# Side-chain replacements in a minibinder against a Scalindua hemerythrin family protein

The target is a hemerythrin family protein from Scalindua.

Target sequence: MIKWDDKYSVNVSMIDEGHKKFIDLINKAARVQKDNNKRASAISEILIEITTFSKKHFRTEETCMVDCKYHDYKSHKDEHNRFSEIIPDYWEELADNELKVIDAILEHLKWWLTNHIQGTDRKYVDCFNKNGLK

Starting minibinder: SRKMFFELIDAVKDVRNIVKNSEGLDPDDLLDLIKLLIAILFAVKKDEKESGPTEKQEKEYNSLKKRILKLLDKVHDLRVDRIEEEEAIERNQ

All structures here are computed rather than measured, so read every effect on binding as a prediction.

## G52A and E58Q

The binder's G52 sits in a loop and its E58 in helix 3, and neither has a lasting contact with the target. The predicted verdict on this mutant is neutral for binding. A52 and Q58 don't engage the target either, which probably explains it. Binder E84 stops packing against target R59 at no evident cost, and the starting sequence remains the working design.

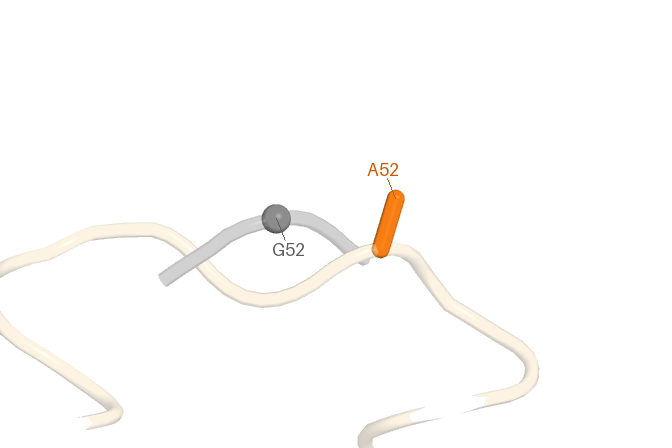
G52A, with no target residue near enough to draw; close-ups show the old side chain in gray, the new one in orange and target residues in blue. Dashes in these pictures mark polar contacts in a single prediction; a bond that most other predictions lack is treated as absent in the text.

## V80I and D81E

On binder helix 3, V80 nestles among the target's T52, K55, K56 and R59, while D81 forms a salt bridge with R59. According to the prediction, this mutant binds far worse than the working design. It has no reliable placement on the target, so there are no new contacts to read. Each replacement adds just one carbon, which may be too much for a close fit, but neither can be blamed individually. Both are dropped.

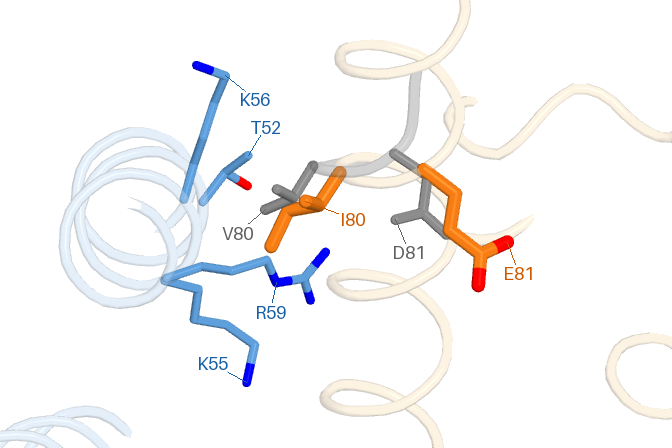
V80I and D81E beside target T52, K55, K56 and R59.

## F42E and E84Q

F42, on binder helix 2, rests against target E92 and A95. E84, on helix 3, lies against target R59 and pairs with its charge. The model suggests that these replacements leave affinity much lower than before, and no dependable pose emerges. A carboxylate at 42 could repel target E92, and glutamine cannot keep the salt bridge, but the effects aren't separable here. Neither is kept.

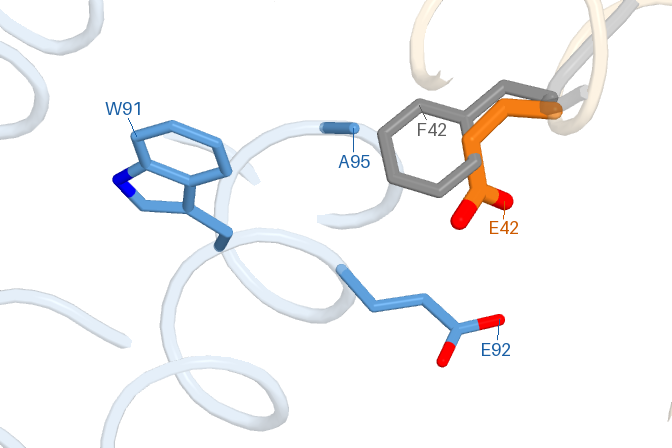
F42E laid onto the earlier design's pose, with target W91, E92 and A95.

## K65L

The binder's K65, on helix 3, forms a salt bridge with target E92. Checked in silico, K65L looks like a major downgrade. The complex no longer settles into a trustworthy arrangement. Leucine may be a poor neighbor for an acidic side chain, though without a pose the loss can't be pinned on the bridge itself. K65 stays.

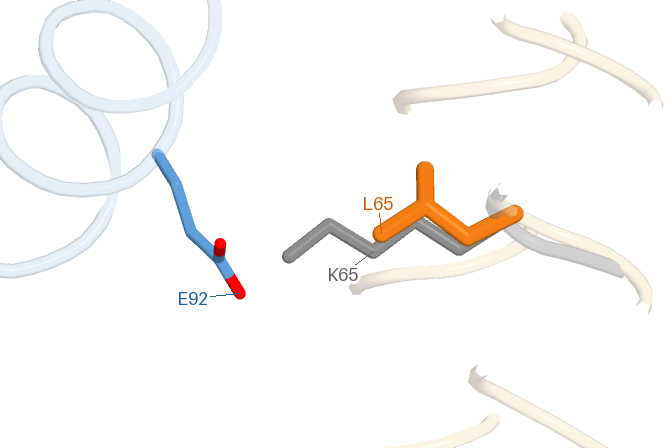
K65L superimposed on the earlier design's pose, next to target E92.

## K49R

K49 is on binder helix 2 and makes no consistent contact with the target. For the K49R mutant, we'd expect binding on par with the working design's. Arginine does reach target D96 to form a salt bridge, but an exposed ion pair often gains little over leaving both charges in water. The replacement isn't carried forward.

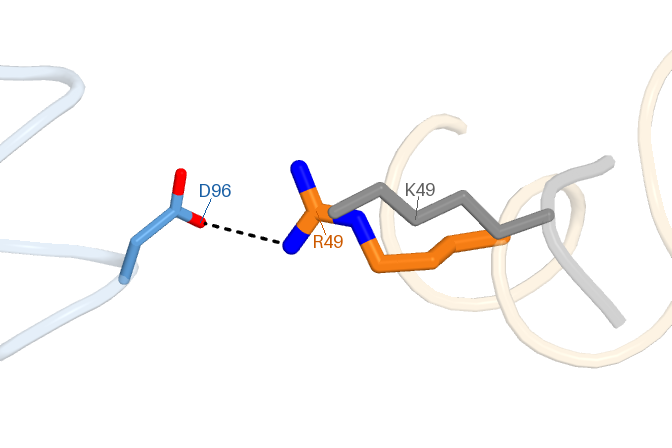
K49R with target D96.

## H76S and D81Y

On binder helix 3, H76 lies against target I48, T51 and K55 and hydrogen-bonds to T52, while D81 pairs with target R59. The computed verdict is strongly destabilizing for binding.

S76 touches target T52 and K55 but misses I48 and T51, and Y81 leans on R59 without a complementary charge. Other contacts shift too: binder L69 picks up target W91, for example, while binder K35 loses its bridge to target E45. Lost bulk at 76 and lost charge at 81 are both plausible causes. The working design is unchanged.

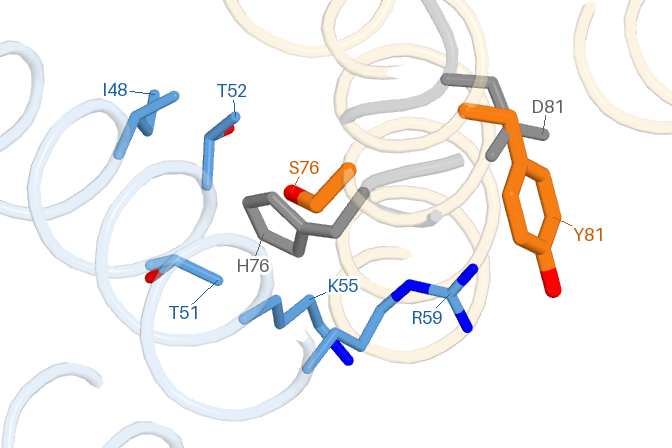
H76S and D81Y among target I48, T51, T52, K55 and R59.

## Y61M

Y61, on binder helix 3, only grazes target E92. The prediction has Y61M binding far worse than the working design. Methionine finds no lasting partner, and elsewhere binder K35 loses its bridge to target E45 and binder E84 its packing against target R59. The contacts at 61 don't explain so large a loss. Tyrosine stays.

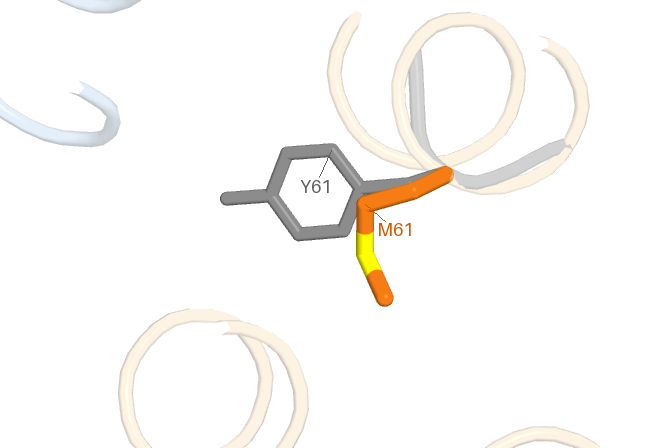
Y61M, with the old binder laid onto the new pose and no target residue close enough to draw.

## E84K

This replacement reverses the charge of binder E84, which lies against target R59 in a salt bridge. The model suggests that E84K leaves affinity far lower than before, with no convincing bound arrangement. The likely trouble is repulsion, since the lysine would sit near the target's positive K56 and R59. E84 is retained.

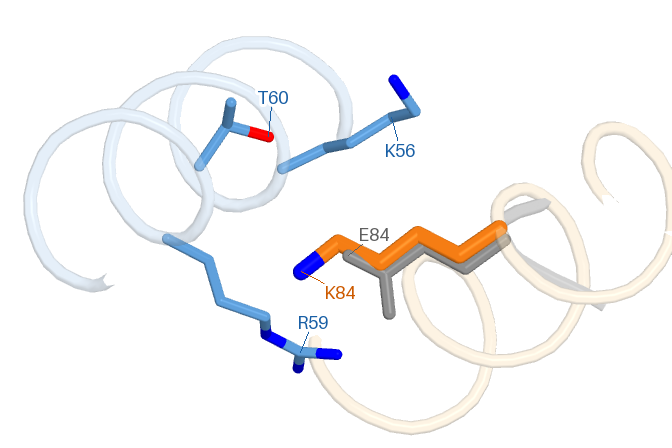
E84K placed on the earlier design's pose, with target K56, R59 and T60.

## R79L

R79, on binder helix 3, bridges to target E49 and both hydrogen-bonds to and rests on target T52. In silico, R79L looks like an upgrade, and it joins the working design.

Leucine keeps only the packing against T52, but helix 2 makes new nonpolar contacts: binder I34 and I38 meet target I48, and binder L41 meets target W91. In exchange, binder F42 and K65 let go of target E92, and binder H76 leaves I48. A shorter, uncharged side chain may let the binder seat itself better on the hydrophobic patch, outweighing the polar contacts lost.

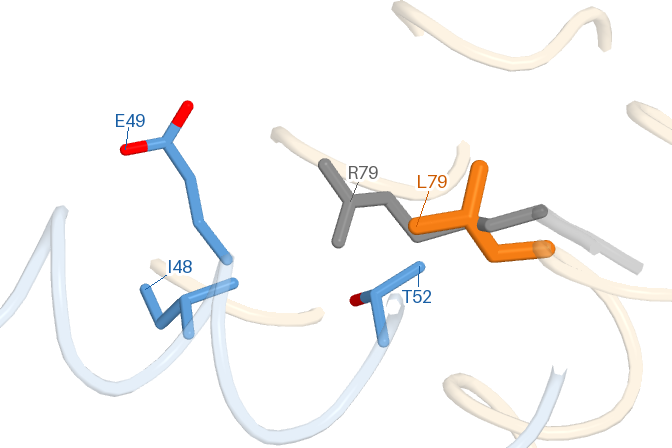
R79L near target I48, E49 and T52.

## L79I

The binder's new L79 sits against target T52. For the L79I mutant, we'd expect weaker binding than the working design's. Isoleucine touches the same threonine, so the contacts alone don't account for the difference. Its branch lies closer to the backbone, which may suit the helix or the local fit less well. Leucine stays.

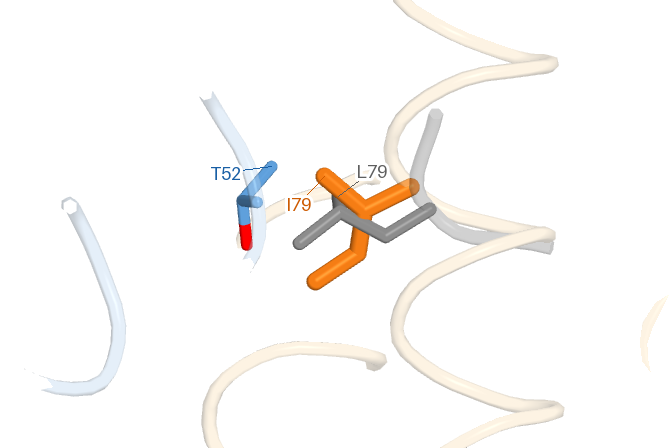
L79I against target T52.

## H76F

In the working design, binder H76 touches target T51, T52 and K55. The predicted verdict on H76F is stabilizing for binding, and it is carried forward.

Phenylalanine keeps T51 and K55 and trades T52 for I48, while binder D77 loses its bridge to target R59. A nonpolar ring probably suits a surface made of isoleucine, a threonine methyl group and the hydrocarbon stem of lysine. That also fits the poor result with serine here, although that mutant carried D81Y too.

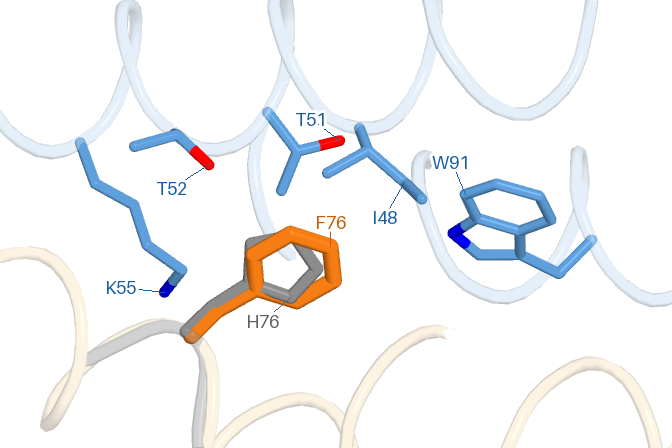
H76F with target I48, T51, T52, K55 and W91.

## K35R and L69F

K35, on binder helix 2, now just brushes target E45 and I48. L69, on helix 3, rests on target P88 and E92. According to the prediction, the double mutant binds better than the working design, so both replacements are adopted.

R35 forms a salt bridge with E45, and F69 adds target W91 to the contacts leucine had. Binder F42 also reaches W91 and binder K45 engages target E92, while binder L72 leaves W91 and V80 leaves target K55. Arginine's reach and aromatic packing around the tryptophan could each help, and this mutant can't apportion the credit.

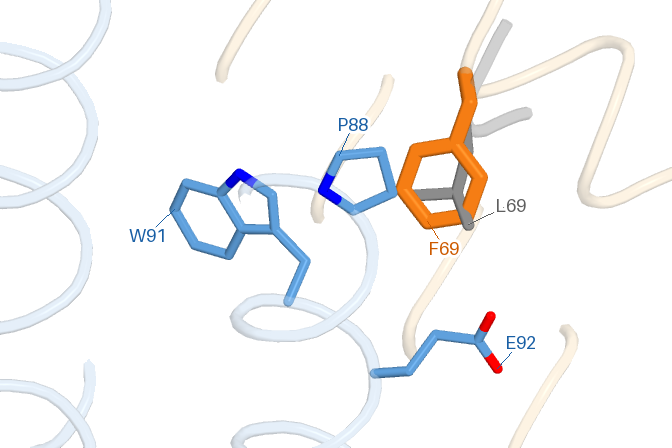
L69F beside target P88, W91 and E92.

## L41I and E84V

The binder's L41, on helix 2, touches target W91, and its E84 pairs with target R59. The model suggests that these replacements leave affinity about where it was. I41 loses hold of the target, V84 leans on target K56 instead of R59, and binder D77 loses its bridge to R59. Either those contacts matter little or the new packing compensates. Neither replacement is kept.

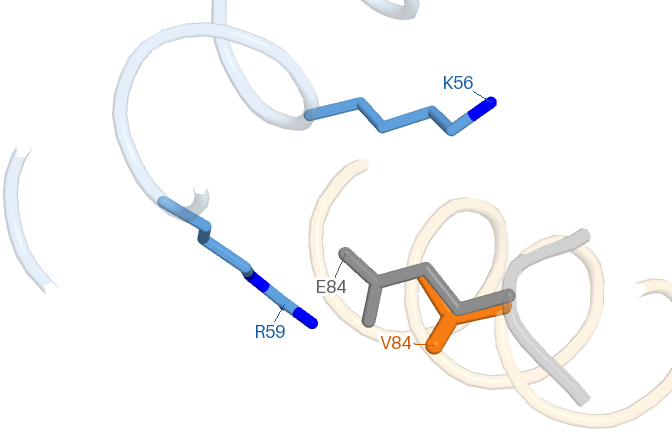
E84V with target K56 and R59.

## K45H

K45, on binder helix 2, lies along target E92 and A95 and bridges to E92 and D96. Checked computationally, K45H looks like a wash. Histidine preserves the packing and hydrogen-bonds to D96, which may be all this spot needs. Binder K65 also loses its bridge to E92, again without evident harm, so that bridge alone seems unlikely to explain K65L. The working design keeps K45.

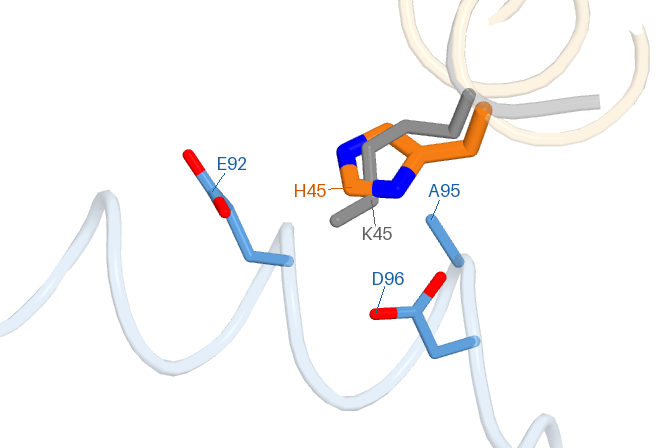
K45H near target E92, A95 and D96.

## L31S

By now L31, on binder helix 2, makes only glancing contact with target I48. For L31S, we'd expect binding about level with the working design's. Serine makes no regular contact, and probably isn't needed to, since other binder side chains cover I48. L31 is left in place.

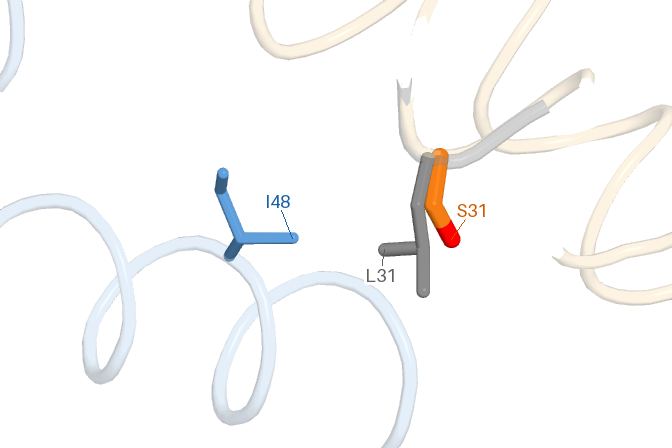
L31S beside target I48.

## E84T

Here the binder's E84, salt-bridged to target R59, is replaced on its own. The computed verdict is neutral for binding. Threonine gives up the bridge and merely skims target K56. Together with valine and lysine, this suggests that avoiding a positive charge matters more than keeping a negative one, though lysine was tried in an earlier design. E84 remains.

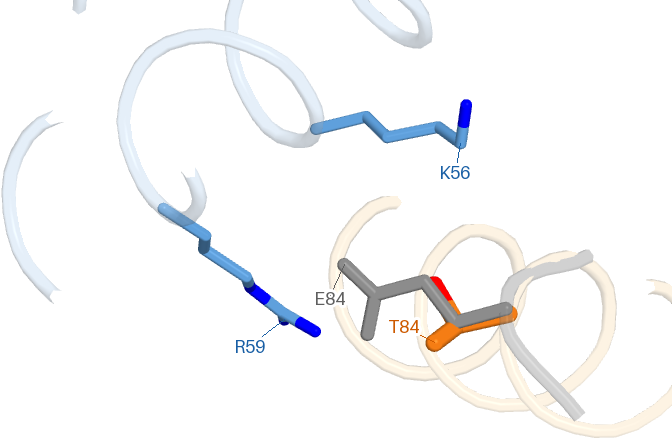
E84T next to target K56 and R59.

## I83Y

I83, on binder helix 3, rests against target K56. According to the prediction, I83Y binds much as the working design does. Tyrosine lies against target T52 instead, apparently an even trade, and it isn't adopted.

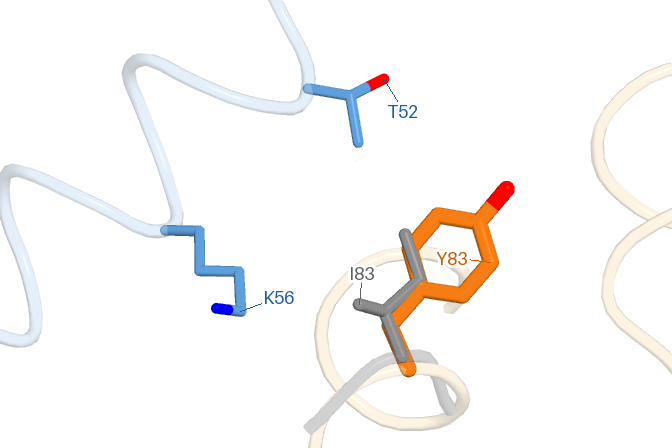
I83Y with target T52 and K56.

## The resulting design and what the target wants

The best design overall carries K35R, L69F, H76F and R79L. It is predicted to bind far better than the starting minibinder, with a confidently modeled interface.

Final sequence: SRKMFFELIDAVKDVRNIVKNSEGLDPDDLLDLIRLLIAILFAVKKDEKESGPTEKQEKEYNSLKKRIFKLLDKVFDLLVDRIEEEEAIERNQ

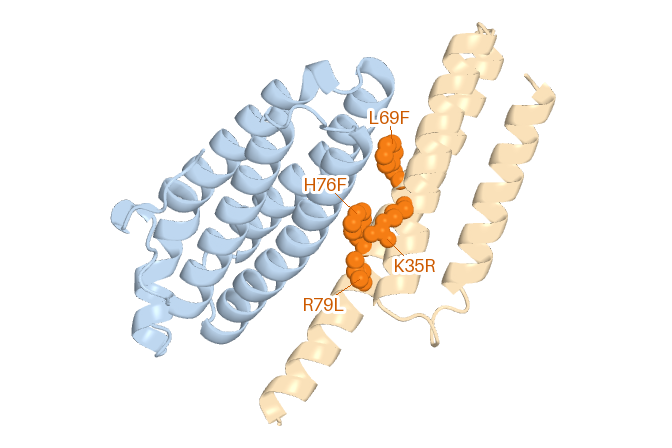
The whole final complex, with the target in pale blue, the binder in pale orange and side chains that differ from the start as orange spheres.

The predictions favor nonpolar coverage of the target's helical surface around I48, T51, T52, P88 and W91. The clearest evidence is for phenylalanine at binder position 76 and leucine at 79, each tested alone. Phenylalanine at 69 and arginine at 35, facing target W91 and E45 respectively, are favored as a pair. Binder I34, I38, L41, F42 and V80 complete the modeled packing.

Around that center, the favored design matches the target's charges. Binder D73, D77, D81, E84 and E87 face the target's basic K55, K56 and R59, while binder K45 and K65 face the acidic patch at E92 and D96. Not every salt bridge appears to count: histidine at 45 and valine or threonine at 84 are tolerated, and an added bridge from 49 brings no clear gain. Positions 31 and 83 also have some latitude.

The predictions argue against lysine at binder position 84, isoleucine at 79, leucine at 65 and methionine at 61, even though Y61 hardly meets the target. They also disfavor V80I with D81E, F42E with E84Q, and H76S with D81Y, so the cautious choice is to keep F42, V80 and D81 and to hold a nonpolar ring at 76.